Scientist: Which surface does this nanobody cover? The target is a cupin type-2 domain-containing protein, with this sequence: MAAQVFLKRGCVVASHRHESEQLTYILEGSLEFTLPSGKVRVGEGQVLVIPSNMEHGAMALEDTLDLDIFSPIREGWLTGQDHYLRRER

The starting binder is: QVQLQESGGGLVQTGGSLRLSCKASGRTSSIRTMAWSRQAPGKQREFVASIWVVLGIAYYSGSVKGRFTVSRDNAKETVYLQMNDLKPEDSAVYYCAAMKYLTAGLSPGEADYWGRGTQVTVSS

A model of the two together, with the target as the first chain:
Amino acid sequence: MAAQVFLKRGCVVASHRHESEQLTYILEGSLEFTLPSGKVRVGEGQVLVIPSNMEHGAMALEDTLDLDIFSPIREGWLTGQDHYLRRER
Amino acid sequence: QVQLQESGGGLVQTGGSLRLSCKASGRTSSIRTMAWSRQAPGKQREFVASIWVVLGIAYYSGSVKGRFTVSRDNAKETVYLQMNDLKPEDSAVYYCAAMKYLTAGLSPGEADYWGRGTQVTVSS
Repeated sequence: MAAQVFLKRGCVVASHRHESEQLTYILEGSLEFTLPSGKVRVGEGQVLVIPSNMEHGAMALEDTLDLDIFSPIREGWLTGQDHYLRRER
Repeated sequence: QVQLQESGGGLVQTGGSLRLSCKASGRTSSIRTMAWSRQAPGKQREFVASIWVVLGIAYYSGSVKGRFTVSRDNAKETVYLQMNDLKPEDSAVYYCAAMKYLTAGLSPGEADYWGRGTQVTVSS
């Protein structure tokens, strides 16, 4: 799954984790990520790979446009109804 | 064709807590992001918080960081805003918004759907 996301300066991404590996590519601006290893600044044209289940959060240091790619897609991500279809079959 | 209905506003003292709810109804399957904005008298509407419907990733303005929590109950198609440690500057009409795209922030007029708003008043 891919999402293009705009974050206004000062916007905070709450710390969380998920099973999907995440690739974040900064198209414009910069984010400061908080990872278990410490803080990492990711600027325009740079990429950060967040491994599966790694805790992470971020703050927009300036108005930022990023591209987030999540792989693999976990159960229920495509629709809220995938489990219903499996159970009925 | 999506309707948003906010509830939970009211009067609360400084340092208090309040929980807002926004129930979505109608053709909600196209909604990707739900958000909260607020507007105080004489000010422009400002972004407060948003959440991605499927992944549950939450975004906050710097002004509410650490005090507010947005969450979603997918079964009820309801988004909540838990507001803790409220301050007089948090007094505003709080609006629920929904978007057909994934986004973190919201400028005034960017949402596909808006609620009517609910008043929050924080007294000193």

Colleague: The region of interest is a largely hydrophobic patch formed by the target's first strands and their loops, a later strand and a nearby helix. Every structure and outcome here comes from computing the interface, with no experimental measurement. Numbering runs sequentially along each chain, without an antibody scheme.

Scientist: Each variant is compared with the incumbent, the best design so far, beginning with the starting binder. What does I57L+L102S do, in its CDR2 and CDR3?

Colleague: It is less likely to bind, by the model, so the starting binder stays. Neither design can be placed reliably on the target, which leaves no contacts to explain the difference.

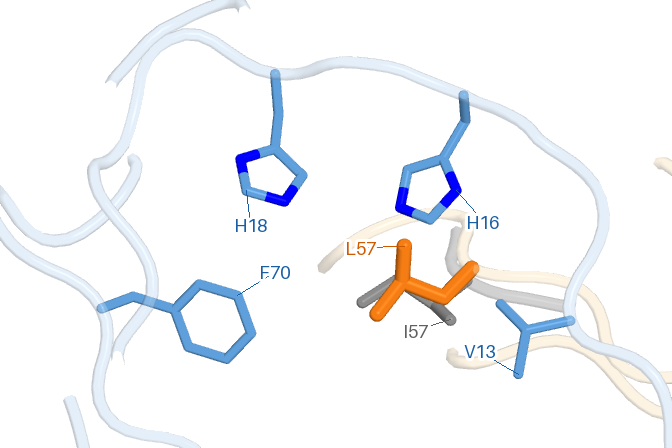
I57L near target V13, H16 and F70, with the old side chain gray, the new one orange and target residues blue. These views use one predicted model apiece and draw its polar contacts as dashes; the text goes by what most predictions agree on, which may be fewer bonds.

Scientist: What about L102V+T103R, both in CDR3?

Colleague: This pair is expected to enhance affinity and becomes the incumbent. A credible complex now appears. Binder V102 rests against target V5 and makes a backbone hydrogen bond with target F6, while binder R103 lies against that phenylalanine. Valine favors extended backbones, and arginine's long side chain can cover an aromatic ring. Either may help, but their effects cannot be separated.

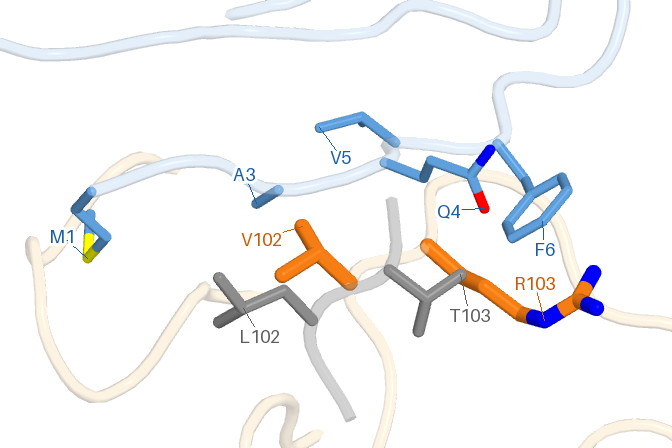
L102V+T103R beside target A3, Q4, V5 and F6.

Scientist: And Y101S, next door in CDR3?

Colleague: By the model, it is far more likely to bind, and it is carried forward. Neither tyrosine nor serine holds a consistent contact with the target here. However, binder V54 and L55 in CDR2 now reach target W77 in the helix. The benefit seems indirect: removing a bulky ring may let the loops settle differently.

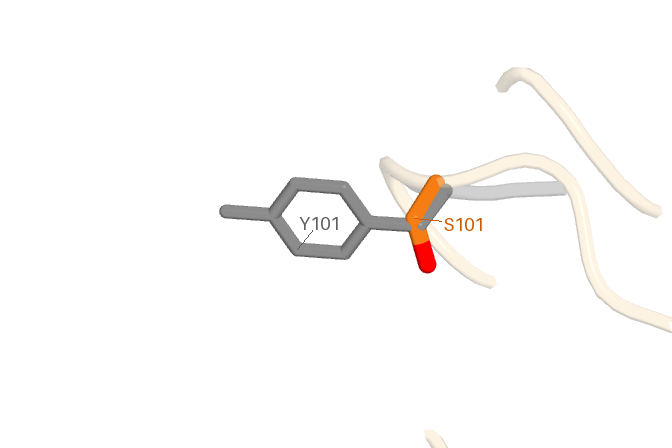
Y101S, with the old binder overlaid on the new pose and no target residue close enough to draw.

Scientist: How does R27N+L106W, in CDR1 and CDR3, compare?

Colleague: Expected affinity is essentially unchanged, and the incumbent stays. Binder position 27 has no lasting contact either way, and tryptophan at 106 only grazes target K8, as leucine does. Binder V54 and L55 lose target W77, while binder R103 moves away from the like charge of target K8. These changes may offset each other, or both may matter little.

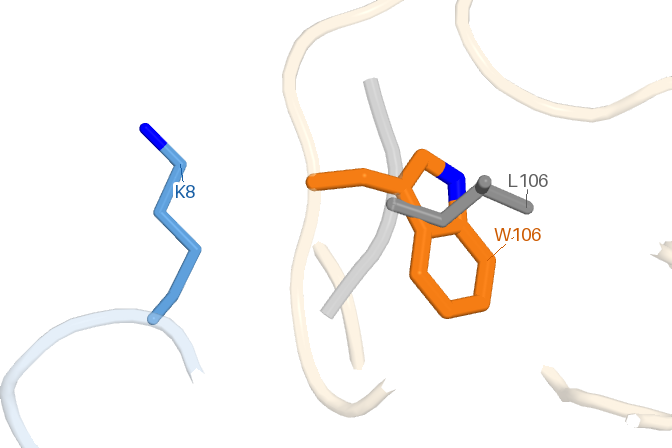
L106W near target K8.

Scientist: What happens with G105L in CDR3?

Colleague: A large reduction in affinity is expected, so glycine is kept. It brushes target K8 and C11, whereas leucine brushes target F6 in a repositioned complex. Binder I57 gains target F70, but binder V54 and L55 lose target W77, and binder V102 leaves target V5. With no other replacement involved, I infer that the loop needs glycine's small size or backbone freedom.

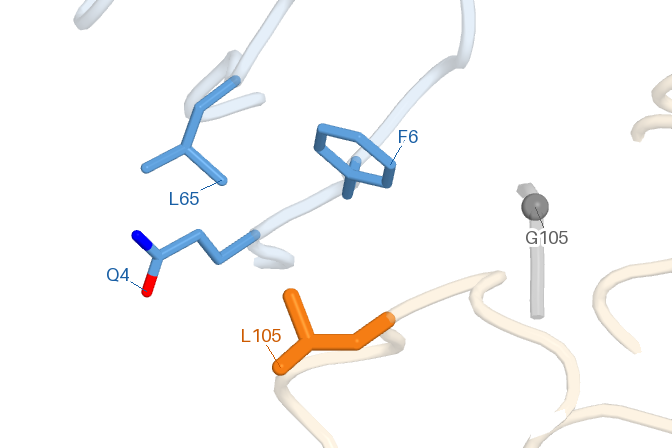
G105L near target Q4, F6 and L65, with the old binder overlaid on the new pose.

Scientist: Take L55F+R103V, spanning CDR2 and CDR3.

Colleague: The model makes it much less likely to bind. Binder L55 touches target M1, F70 and W77, and phenylalanine keeps only M1 and F70. Valine at 103 scarcely reaches target F6. The binder moves, gaining a backbone hydrogen bond from its G62 to target G10, but losing the one from its V102 to target F6. Its V54 and A104 also lose target W77 and C11, respectively. Both loops seem disturbed.

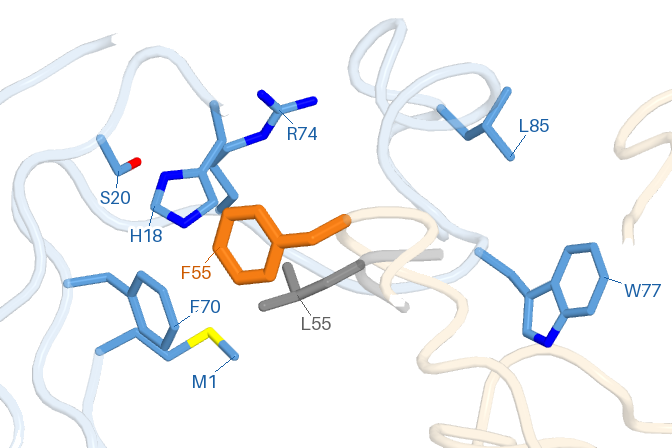
L55F among target M1, F70, R74 and W77.

Scientist: And G56F+R103K, in the same two loops?

Colleague: That is expected to reduce affinity sharply, and no dependable complex emerges. Binder G56 has no regular target contact in the incumbent, but may allow a turn that phenylalanine cannot. Lysine keeps the charge of binder R103 yet lacks the flat guanidinium group that might suit target F6. Either replacement could be responsible.

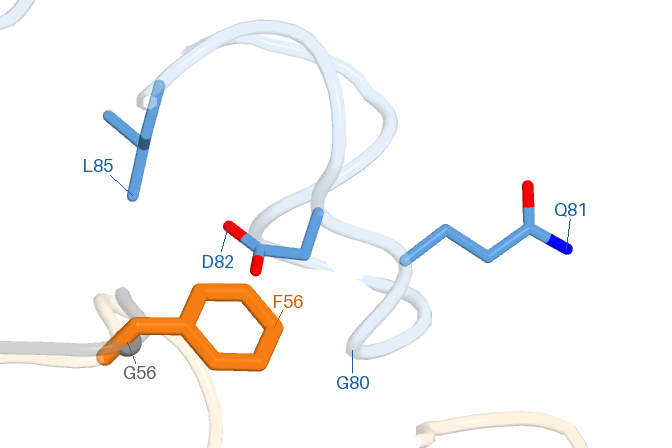
G56F, overlaid on the earlier design's pose, near target G80, Q81, D82 and L85.

Scientist: What comes of L55D+R103G?

Colleague: Binding is far less likely, by the model. Aspartate trades leucine's hydrophobic contacts for a salt bridge with target R74 and a hydrogen bond to target W77. Glycine gives up the side-chain contact with target F6 and just skims target V5. As the binder shifts, its W52 loses target F70, and its V102 and A104 lose backbone hydrogen bonds to target F6 and K8. The new polar contacts apparently cannot compensate.

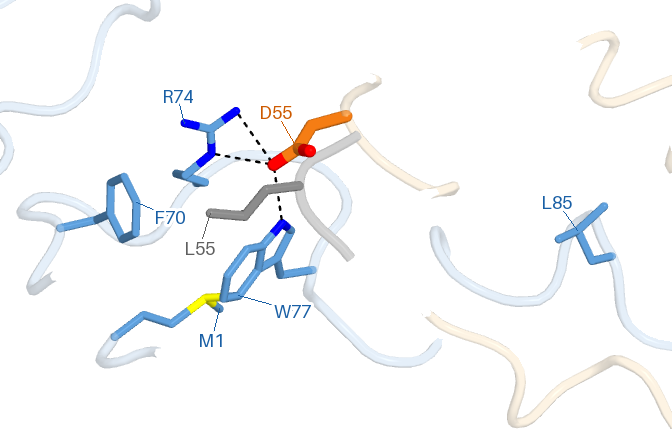
L55D near target M1, F70, R74 and W77.

Scientist: How about W52V+L55F, both in CDR2?

Colleague: Affinity is expected to fall a long way, and the model cannot settle on a placement. In the incumbent, binder W52 spans target M1, A3, V5 and F70. Valine is probably too small to cover that patch, although the replacement at 55 may contribute too.

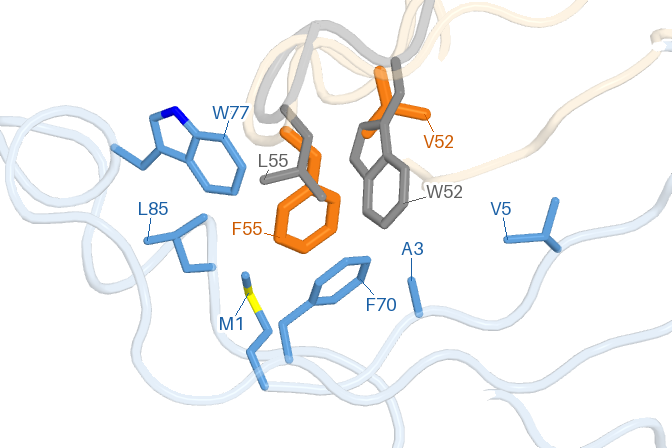
W52V+L55F near target M1, A3, V5, F70 and W77.

Scientist: What does V54I+V102S give, in CDR2 and CDR3?

Colleague: It gives a binder much less likely to bind, by the model. Position 54 switches from target W77 to M1. Serine at 102 meets target A3, without valine's contact with target V5 or its hydrogen bond to target F6. In the altered arrangement, binder I57 gains target F70, but binder L55 and A104 lose target W77 and L7, respectively. Serine may be too small and polar here, though both variants containing it have a second replacement.

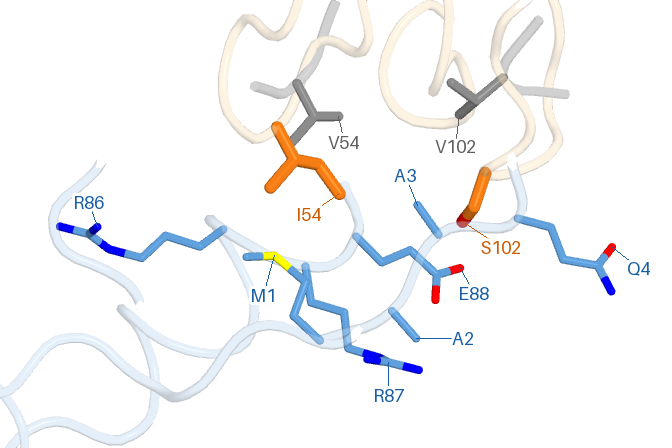
V54I+V102S near target M1, A3, Q4 and R86.

Scientist: And L55Y+E110F, again in CDR2 and CDR3?

Colleague: Expect a steep reduction in affinity. Tyrosine keeps target M1 and F70 but exchanges W77 for R74, hydrogen bonding to its backbone. Phenylalanine at 110 forfeits glutamate's salt bridge with target K8 and finds no stable partner. The binder reorients, its V54 leaving target W77 and its A104 leaving target L7. Losing the charge pair plausibly accounts for part of the cost.

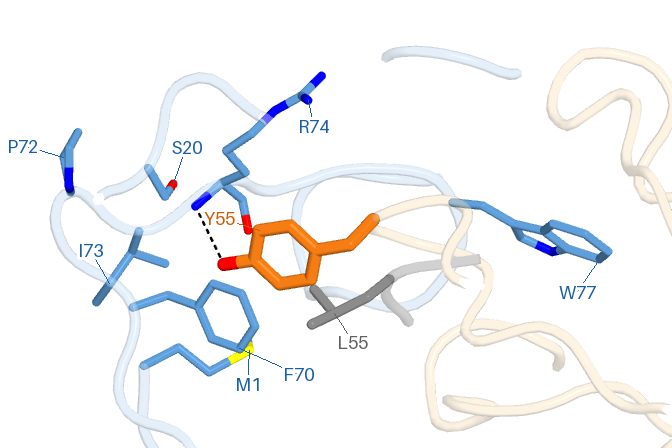
L55Y beside target M1, F70, R74 and W77.

Scientist: Where does L55F+A58T, within CDR2, land?

Colleague: It is less likely to bind than the incumbent, by the model. Threonine preserves the backbone hydrogen bond from binder position 58 to target A14. Phenylalanine again holds target M1 and F70 without W77, which binder V54 also loses. That suggests leucine fits this hydrophobic corner better, though phenylalanine never appears alone.

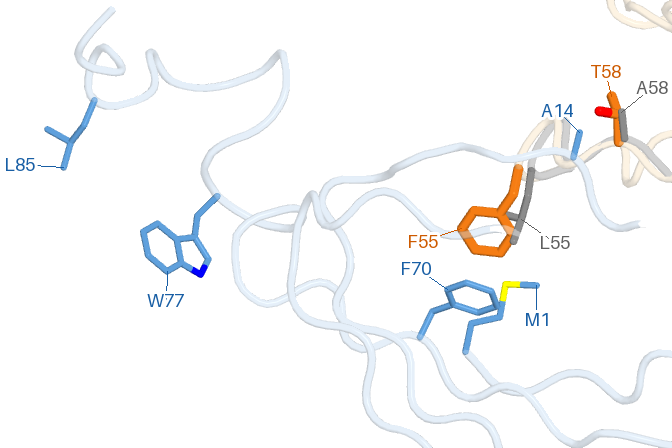
L55F+A58T with target M1, A14, F70 and W77.

Scientist: What about I57L+E110W, in CDR2 and CDR3?

Colleague: This variant is expected to reduce affinity greatly. Leucine retains isoleucine's contact with target H16 and adds target V13. Tryptophan lies against target K8 but cannot form glutamate's salt bridge. The binder is displaced, with its L55 moving from target W77 to R74. Both aromatic replacements at 110 accompany large predicted losses, which hints that the negative charge matters.

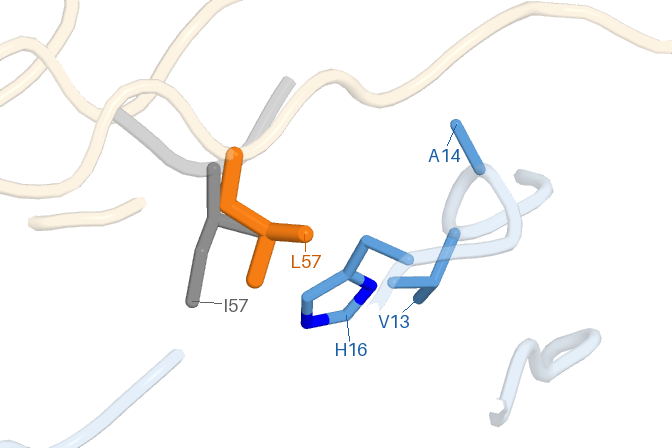
I57L beside target V13, A14 and H16.

Scientist: How does A104H+L106T fare in CDR3?

Colleague: By the model, it is far less likely to bind. Histidine keeps alanine's backbone hydrogen bonds to target F6 and K8 and its contact with L7, but loses C11. Position 106 remains marginal to target K8. The complex rearranges: binder Y59 trades target V5 for C11, and binder S107 loses its hydrogen bond to target K8. Histidine may crowd a spot where the backbones lie close, though threonine could share the blame.

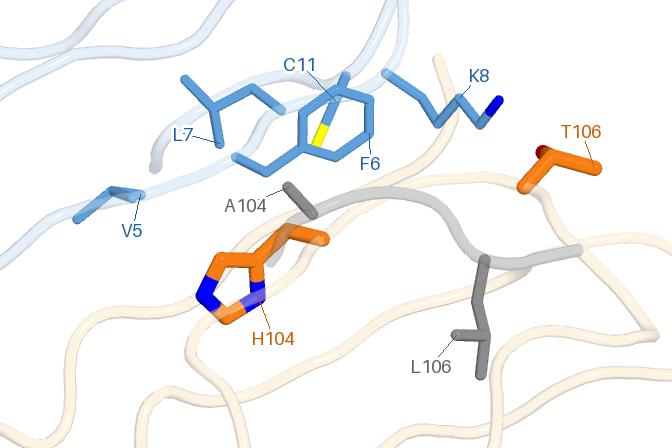
A104H+L106T along target V5, F6, L7, K8 and C11.

Scientist: And Y59Q+S107R, in CDR2 and CDR3?

Colleague: The expected reduction in affinity is large, with no trustworthy complex to inspect. In the incumbent, binder Y59 covers target V5, L7 and V13, and binder S107 hydrogen bonds to target K8. Glutamine probably covers that hydrophobic cluster poorly, while arginine could bring a repelling charge near the lysine.

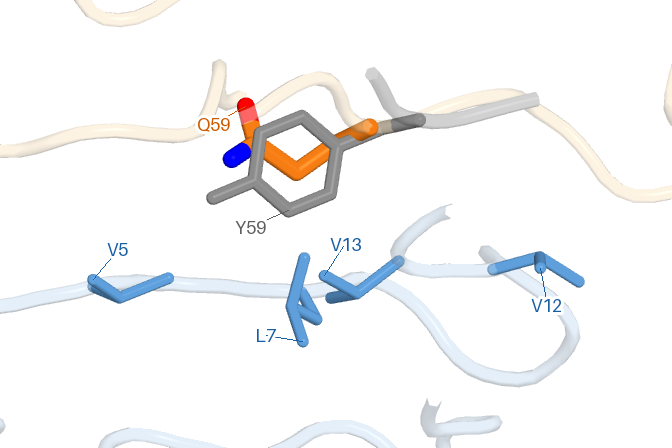
Y59Q near target V5, L7, V12 and V13.

Scientist: What is the result for I31F+M99S, in CDR1 and CDR3?

Colleague: It is more likely to bind, by the model, and takes over as the incumbent. Neither position engages the target consistently, before or after. Binder S101 now touches target F6, binder R103 is no longer close to target K8, and binder A104 loses target C11. The loops may be subtly reshaped, but the contacts offer no clear explanation: several poorer variants also separate those two positive charges.

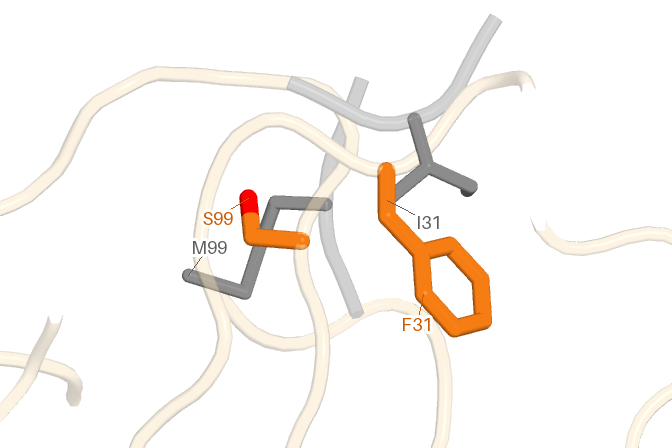
I31F+M99S, with no target residue close enough to draw.

Scientist: Which design comes out best overall?

Colleague: That last one, carrying I31F+M99S+Y101S+L102V+T103R. Its interface is modelled with confidence, and it is far more likely than the starting binder to bind, by the model. Its sequence is: QVQLQESGGGLVQTGGSLRLSCKASGRTSSFRTMAWSRQAPGKQREFVASIWVVLGIAYYSGSVKGRFTVSRDNAKETVYLQMNDLKPEDSAVYYCAASKSVRAGLSPGEADYWGRGTQVTVSS

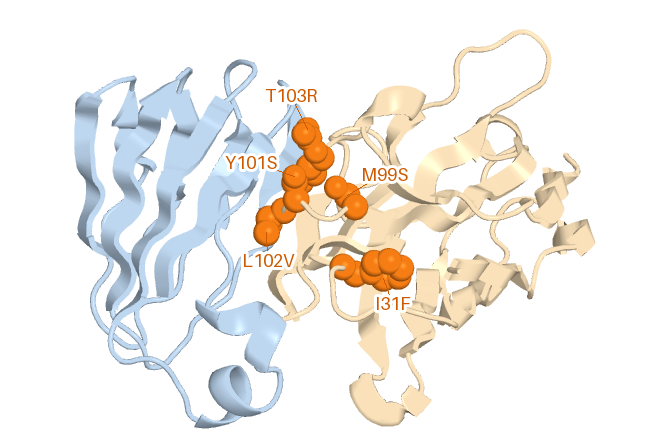
The final complex, with the target pale blue, the binder pale orange and side chains that differ from the start as orange spheres.

Scientist: So what does this target want from a binder?

Colleague: The predictions favor hydrophobic cover combined with backbone pairing. In CDR2, that means large aromatics, W52 over target M1, A3 and F70, and Y59 over target V5, L7 and V13. Aliphatic side chains complete the cover, with binder V54 and L55 at target W77 and binder I57 at target H16. The backbones of binder A58 and Y60 bond to target A14 and V12, while framework F47 and K65 rest against target C11 and V12.

In CDR3, they favor a small S101 and a long R103 against target F6, and compact V102 and A104 with backbones bonded along target F6 to K8. They also favor glycine at binder 105 and an acidic E110 opposite target K8.

They disfavor tyrosine at binder 101 and leucine at 105, the two lessons from single replacements. More tentatively, avoid shrinking binder 52, putting aromatics or acids at 55, adding bulk at 56 or 104, making 59 or 102 more polar, replacing the arginine at 103, or removing the charge at 110.